# Designing a minibinder for a Planctomycetia transcriptional repressor

The target is a transcriptional repressor from Planctomycetia, or possibly one domain of it.

Target sequence: MPKKEMPTLGELEARVLQLIWDRQPCTERQVWELVQQERPAARTTVLKTIQRLEAKGLLARQENSAPILWRAAVEQRRALPELVQRFVDGVLGGSAEPLVAYLAGQKKLSDRDVAALQKIAEKLAEQ

Starting binder, 68 residues in three helices: SEEFLVKKAEEKAEELIEPSGSPFLKELFRAMLELIENSGLSKEEKYDYRFDVILIIKLMIEEIKENQ

Folding the sequences together gives this model.
Amino acid sequence: MPKKEMPTLGELEARVLQLIWDRQPCTERQVWELVQQERPAARTTVLKTIQRLEAKGLLARQENSAPILWRAAVEQRRALPELVQRFVDGVLGGSAEPLVAYLAGQKKLSDRDVAALQKIAEKLAEQ
Amino acid sequence: SEEFLVKKAEEKAEELIEPSGSPFLKELFRAMLELIENSGLSKEEKYDYRFDVILIIKLMIEEIKENQ
Repeated sequence: MPKKEMPTLGELEARVLQLIWDRQPCTERQVWELVQQERPAARTTVLKTIQRLEAKGLLARQENSAPILWRAAVEQRRALPELVQRFVDGVLGGSAEPLVAYLAGQKKLSDRDVAALQKIAEKLAEQ
Repeated sequence: SEEFLVKKAEEKAEELIEPSGSPFLKELFRAMLELIENSGLSKEEKYDYRFDVILIIKLMIEEIKENQ
């Protein structure tokens, strides 16, 4: 059998987030041990992934824990709108208008495409 | 290099989009990456946001699967 490949950063972020939703509160070591059961990952890479998710507002440290216990900062169903809002705030300067303008400039937007865009806008409005 | 790593992750994300049958996700993915590139953000900030886009796309694909 071929060796298991190391996950890409996007794969690891998604997996760590799911593990914490399922098992919170968790130490970094506990998260790393669960990831290692599935595929090779350095412990420092897992810690960096947790820290990136914290910087995105998706994970937070539990107050006064030793060792540090990590918890989800948002519910699972809220993660997508939170990430989209982070993109709007950081990349677009707080307005989704440039994204909408870019998409509206495409030759083909089907009714399904428009409905999906409206869903994203509705999720942003719930912030 | 960092550019190599993010390009590999973007290629993998695009592979996930193709089976979904959603041309909207493909256009959204490309739009978000283009907007990052054209922003005034630092190289390091652009690198981080490219991974945010990948995570967004993966979560959208999961949502589509759950609704089918």

The site is mostly helical. Target residues L80, L83, F87, V91, L99 and Y102 offer a hydrophobic surface, while E11, K56, R86 and D113 supply charges. All the structures and binding effects described here are computed, and however plausible, none has been measured.

Substitutions are always in the binder. Each mutant is made from the running best, initially the starting design, and compared with it. Only improvements are carried forward.

## 1. A31→M/Y49→M/N67→W

Binder A31 rests against target Y102 and L103, binder Y49 lies on target G90 and V91, and binder N67 has no stable partner. Would ordering this mutant give a better binder?

No, it is predicted to be worse. M31 meets target L99 and Y102, M49 meets target F87 and V91, and W67 grazes target K119. Binder L28 loses target L99, perhaps displaced by M31, though no substitution can be blamed individually.

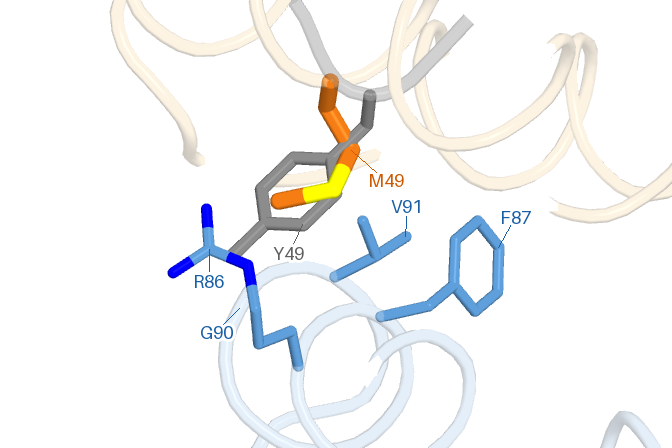
Y49→M near target R86, F87, G90 and V91, with the old side chain gray, the new one orange and target residues blue. Only one of the repeated predictions is pictured each time, with dashes for its possible hydrogen bonds; some don't hold up in repeat predictions, and the text doesn't count them.

## 2. R30→K

Binder R30, in helix 2, just brushes target Y102. If R30→K were the only difference from the running best, would binding remain the same?

Yes, it is expected to stay about the same. K30 makes no lasting contact, suggesting that the original touch contributes little.

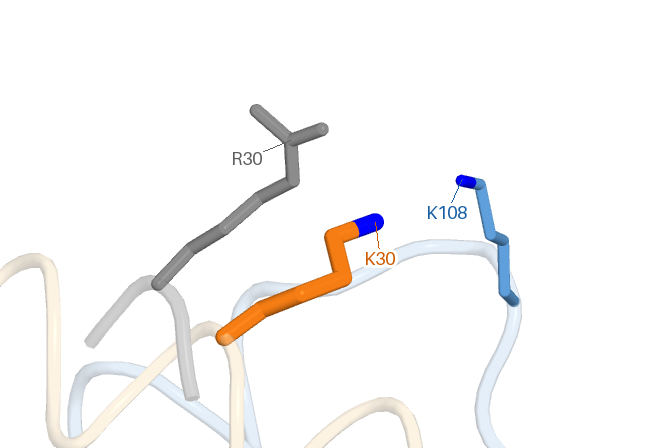
R30→K with target K108.

## 3. V53→F

Binder V53, in helix 3, sits against target F87. Is the V53→F mutant a weaker or stronger partner?

Far weaker, the prediction says. No reliable bound arrangement emerges, so there are no new contacts to inspect. The space beside target F87 probably cannot hold another aromatic ring.

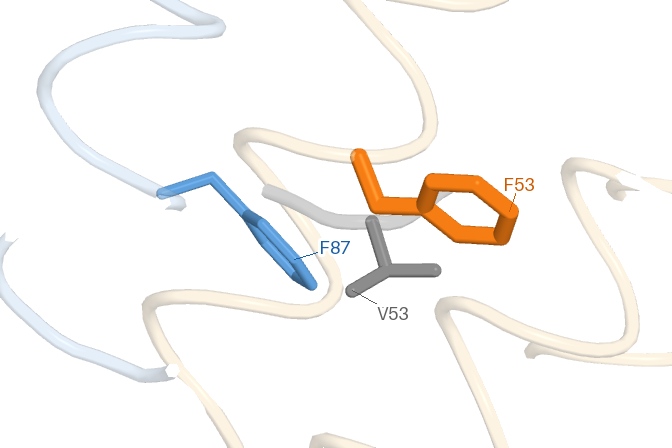
V53→F with target F87.

## 4. A31→G/M32→Q/L35→M

In binder helix 2, A31 touches target Y102 and L103, M32 touches target F87, and L35 touches target L92, P98 and L99. Are these substitutions likely to hurt the interaction?

No, the modelled interaction stays about the same. G31 only grazes target Y102, Q32 keeps target F87, and M35 lies against target L92, L99 and Y102. The two flexible side chains may preserve enough packing.

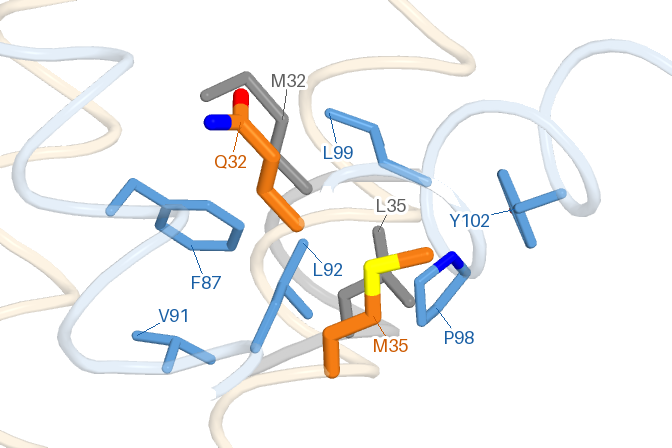
L35→M and M32→Q among target F87, L92, P98, L99 and Y102.

## 5. I36→M/L41→A/K58→R

Binder I36 contacts target F87 and V91, loop residue L41 contacts target V91, and K58 lies on target G10 and A14. Is this mutant expected to keep, gain or lose binding?

It is expected to keep it. M36 retains both partners, A41 loses contact, and R58 forms a salt bridge with target E11. These effects may be small or may cancel.

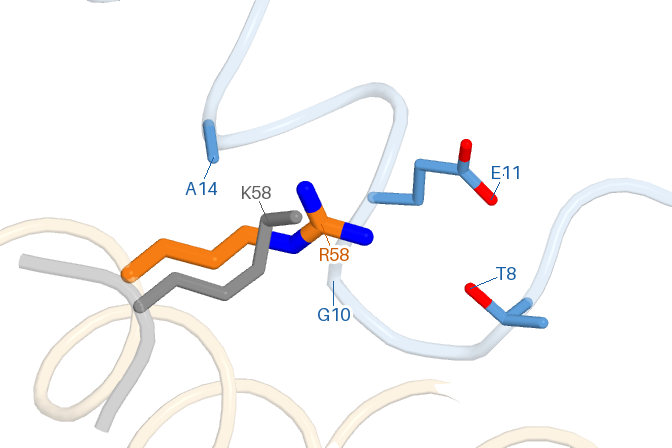
K58→R with target T8, G10, E11 and A14.

## 6. F24→R/L41→K/M60→L

Binder F24, in helix 2, covers target D113, L117 and I120, while L41 meets target V91 and M60 meets target L80. Is this mutant going to bind worse?

Yes, worse, according to the prediction. R24 keeps only target D113, K41 hydrogen-bonds to the backbone of target G90, and L60 stays on target L80. Replacing two hydrophobic side chains with charged ones may cost more than the hydrogen bond returns.

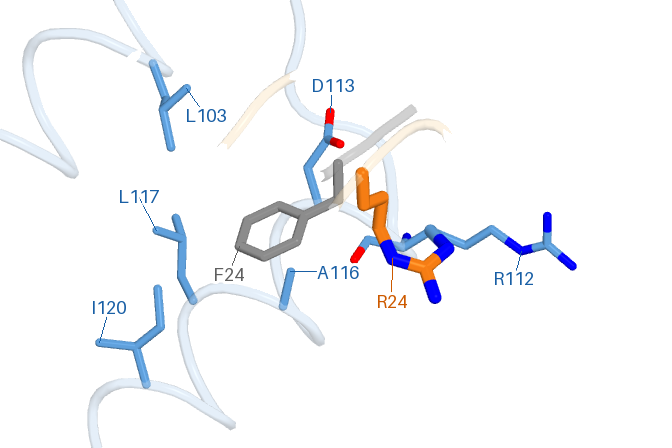
F24→R with target R112, D113, L117 and I120.

## 7. I36→V/Y49→H/L55→P

Binder I36 touches target F87 and V91, Y49 touches target G90 and V91, and L55 rests on target A14 and L83. Would ordering this mutant improve on the running best?

No, it is computed to be a worse binder. V36 and H49 keep their partners, but the binder shifts and P55 meets target Q18 and L83. The salt bridge from binder D52 to target K56 disappears, as do contacts from binder F51 and M60. Proline lacks the backbone NH that helices use for hydrogen bonding, so it may distort helix 3.

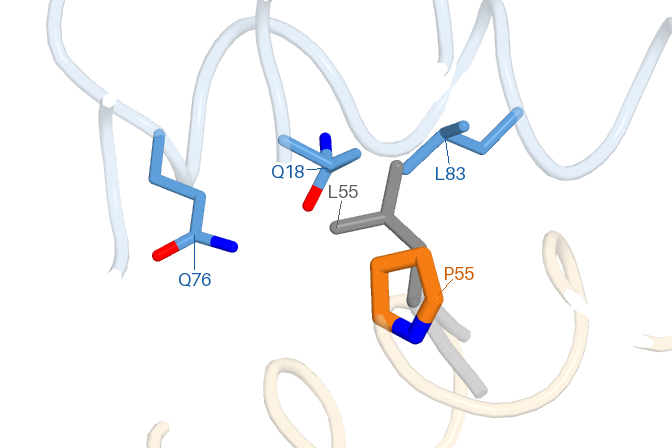
L55→P with target Q18, Q76 and L83, the old binder laid onto the new pose.

## 8. E27→A/Y49→V/L55→W

Binder E27 skims target L103 and Q106, Y49 lies on target G90 and V91, and L55 meets target A14 and L83. With only these substitutions, would binding remain the same?

No, it is predicted to fall sharply, and the binder cannot be placed with confidence. Tryptophan may be too bulky at position 55, though the other substitutions could contribute.

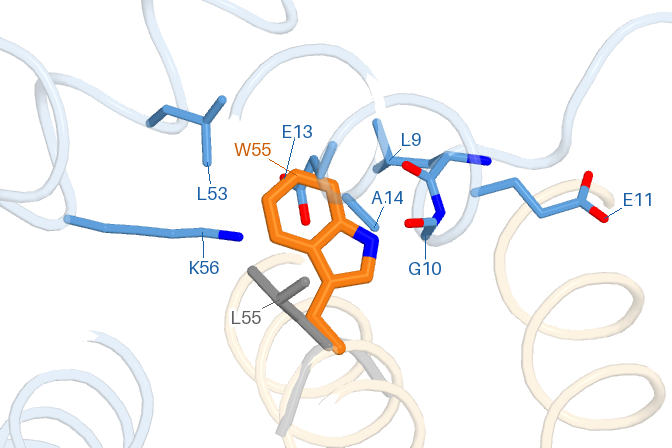
L55→W with target E13, A14, L53 and K56, the mutant laid onto the earlier design's pose.

## 9. M32→I/S39→Y/D52→E

Binder M32 contacts target F87, loop residue S39 brushes target V91, and D52 forms salt bridges with target K56 and R86. Is this mutant a weaker or stronger partner?

Much weaker, it appears from the modelling, which finds no convincing complex. Glutamate keeps the charge, but its extra length may spoil the paired salt bridges. Crowding by I32 or Y39 is also possible.

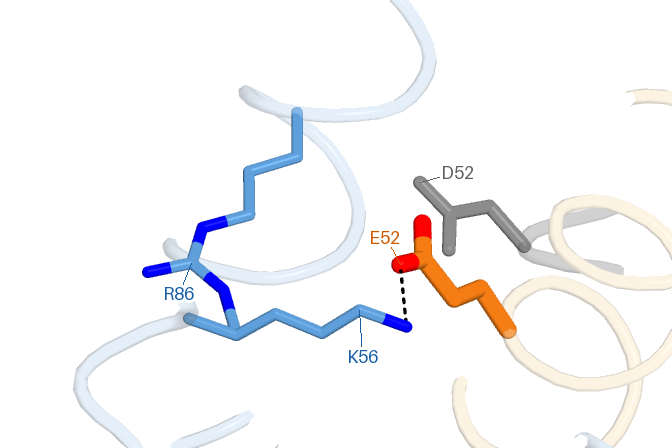
D52→E with target K56 and R86.

## 10. F24→L

Binder F24 lies against target D113, L117 and I120. Is F24→L likely to hurt the interaction?

No, predicted binding is about the same. L24 nestles against target L109 and L117, so a smaller hydrophobic side chain seems adequate.

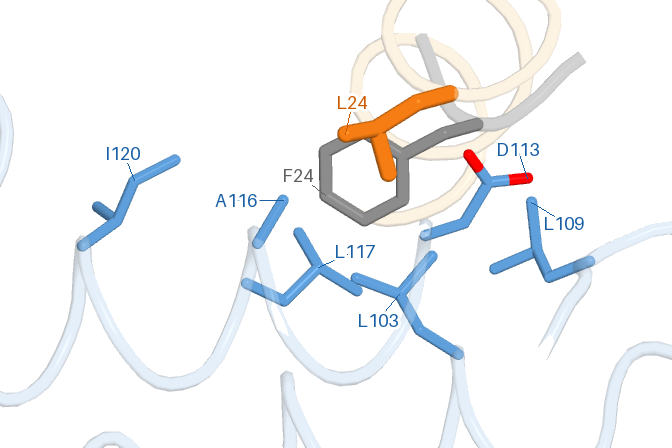
F24→L with target L109, D113, L117 and I120.

## 11. S39→I

Binder S39 only just reaches target V91 from its loop. Should S39→I keep, gain or lose binding?

It is predicted to keep it. I39 settles onto target V91 while binder L41 loses that contact, so one hydrophobic contact may simply replace another.

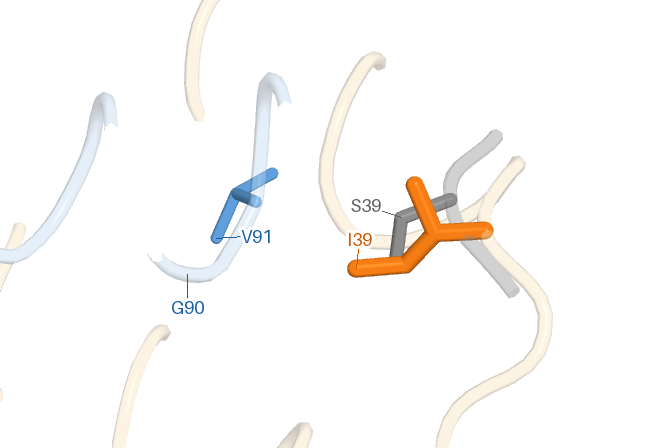
S39→I with target G90 and V91.

## 12. A9→S/A31→G/V53→T

Binder A9, in helix 1, touches target T8, A31 touches target Y102 and L103, and V53 touches target F87. Will this mutant bind worse?

No, about equally in the prediction. S9 keeps target T8, G31 grazes target L99 and Y102, and T53 lightly touches target F87. Threonine is close to valine in size, which may explain why it is tolerated where phenylalanine is not.

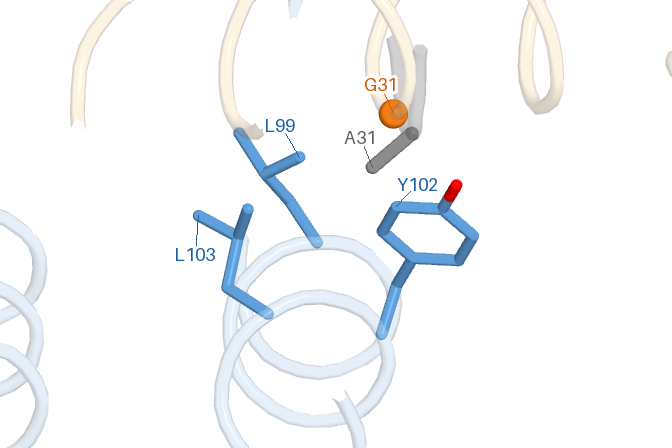
A31→G with target L99, Y102 and L103.

## 13. L28→I/S39→V/K58→R

Binder L28 rests on target L99, S39 brushes target V91, and K58 meets target G10 and A14. Would ordering this mutant give a better binder?

No, an equivalent one is predicted. I28 grazes target I120, V39 grazes target V91, and binder L41 loses its contact. R58 lies on target E11 and A14, this time without a salt bridge. These positions seem to tolerate modest changes.

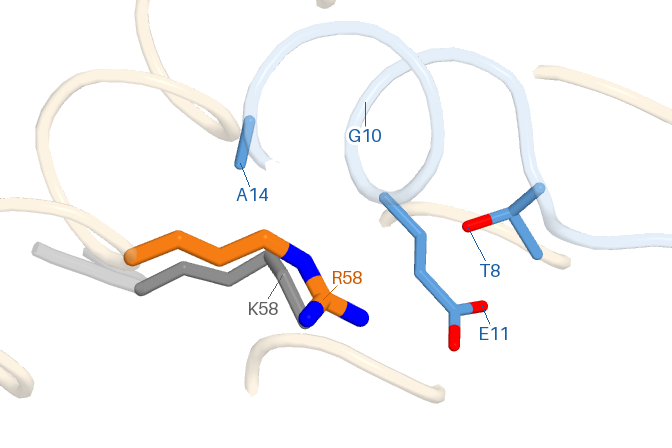
K58→R beside target T8, G10, E11 and A14.

## 14. A31→K/Y49→L/I56→Y

Binder A31 contacts target Y102 and L103, Y49 contacts target G90 and V91, and I56 sits among target L80, L83 and V84. If these were the only differences, would binding remain the same?

No, computed binding drops steeply, leaving no trustworthy placement. Tyrosine may overfill the hydrophobic hollow around position 56, but its effect cannot be separated from those of K31 and L49.

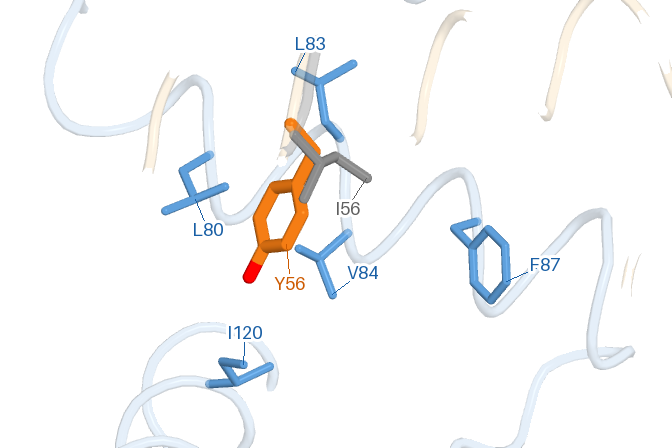
I56→Y with target L80, L83, V84 and F87, the mutant laid onto the earlier design's pose.

## 15. F24→T

The ring of binder F24 contacts target D113, L117 and I120. Is the F24→T mutant a weaker or stronger partner?

Apparently neither, as modelled. T24 gives up the hydrophobic contacts and hydrogen-bonds to target D113, which may compensate.

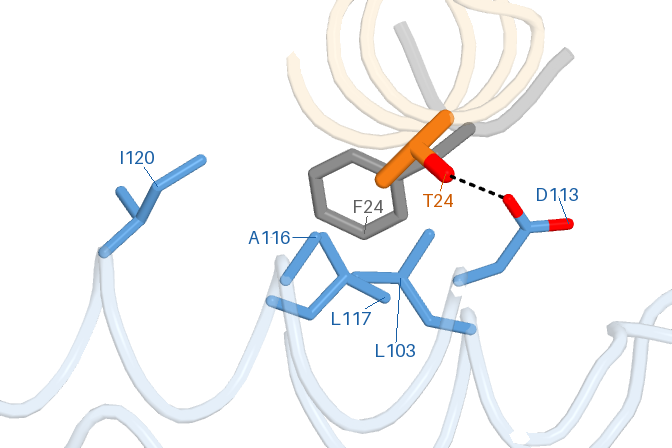
F24→T with target D113, A116, L117 and I120.

## 16. E27→K/L35→F/E62→K

Binder E27 skims target L103 and Q106, L35 lies on target L92, P98 and L99, and E62, in helix 3, has no regular partner. Are these substitutions likely to hurt the interaction?

No, they are predicted to help, and this mutant becomes the running best. K27 forms a salt bridge with target D113, and K62 hydrogen-bonds to target Q18. F35 keeps the leucine's partners and adds target Y102, which binder E34 no longer rests on. Both the new polar pairs and the broader hydrophobic cover may help, but none is tested alone.

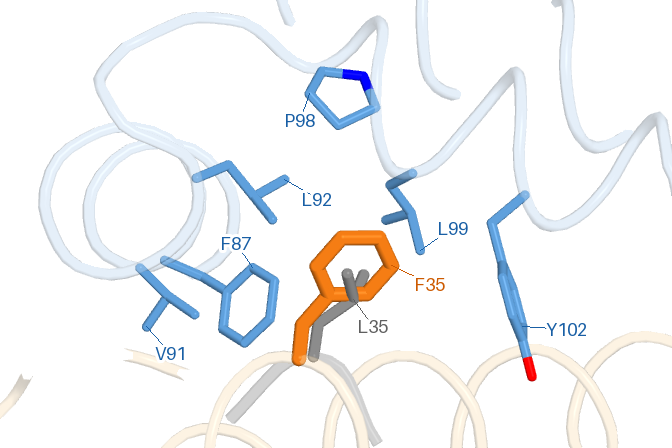
L35→F among target L92, P98, L99 and Y102.

## 17. Y49→F/L55→M/K58→E

In the new running best, Y49 touches target G90 and V91, L55 touches target A14 and L83, and K58 lies against target E11. Is this mutant expected to keep, gain or lose binding?

It is expected to lose binding. F49 adds target F87 and M55 adds target E13 and L53, but E58 puts a negative charge beside target E11. Binder K12 also switches its salt bridge from target E5 to E11. Repulsion between the glutamates may outweigh the added packing.

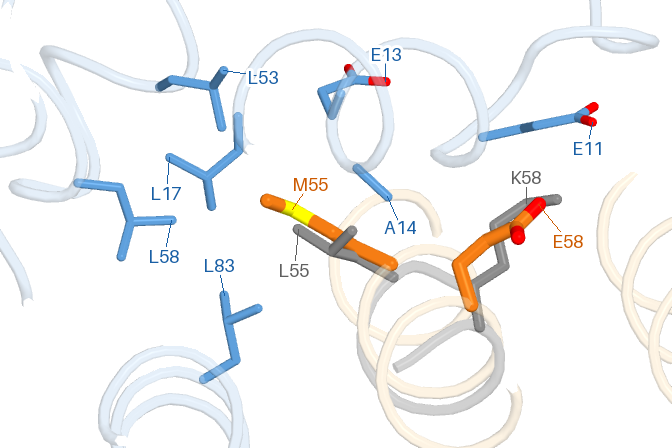
L55→M and K58→E with target E11, E13, A14, L53 and L83.

## 18. F51→Y

Binder F51, in helix 3, rests on target L9 and G10. Is the F51→Y mutant going to bind worse?

No, it is predicted to bind better, and it becomes the running best. Y51 lies against target L9 and R52, while binder L55 gains target E13 and binder L41 loses target V91. Tyrosine keeps the ring and adds a hydroxyl, which probably suits a spot between a leucine and an arginine.

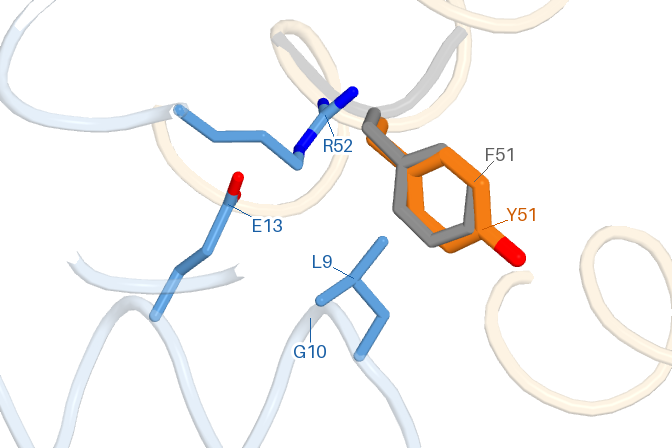
F51→Y with target L9, G10, E13 and R52.

## The resulting design

The overall best carries E27→K/L35→F/F51→Y/E62→K. It is predicted to be far better than the starting design, and its interface is modelled with confidence.

Final sequence: SEEFLVKKAEEKAEELIEPSGSPFLKKLFRAMLEFIENSGLSKEEKYDYRYDVILIIKLMIKEIKENQ

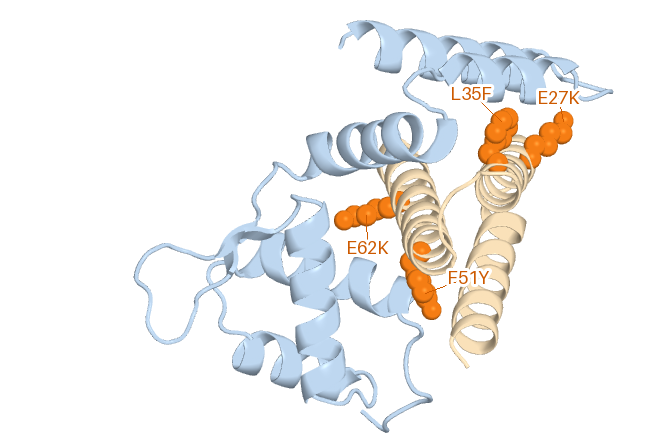
The whole final complex, with the target pale blue, the binder pale orange and the side chains that differ from the start as orange spheres.

## What this target wants from a binder

The predictions favor a hydrophobic face built from binder helices 2 and 3. Binder M32, I36 and V53 gather around target F87, while binder L55, I56, L59 and M60 cover the patch around target L80 and L83. Position 53 favors a valine-sized side chain, and position 51 prefers tyrosine to phenylalanine.

Around that face, the predictions favor complementary polar groups, keeping binder D52 between target K56 and R86, and lysine or arginine at binder position 58 near target E11. Three further choices are supported as a set: K27 facing target D113, K62 facing target Q18, and F35 against target L92, P98, L99 and Y102. Binder position 24 is more forgiving and accepts leucine or threonine.

The clearest thing to avoid is a large ring at binder position 53. Combined substitutions also argue, less directly, against proline or tryptophan at 55, tyrosine at 56, glutamate at 52 or 58, arginine at 24 and long side chains at 31. Every mutant that replaces binder Y49 is predicted to bind worse, always alongside other substitutions, so keeping that tyrosine is the cautious choice.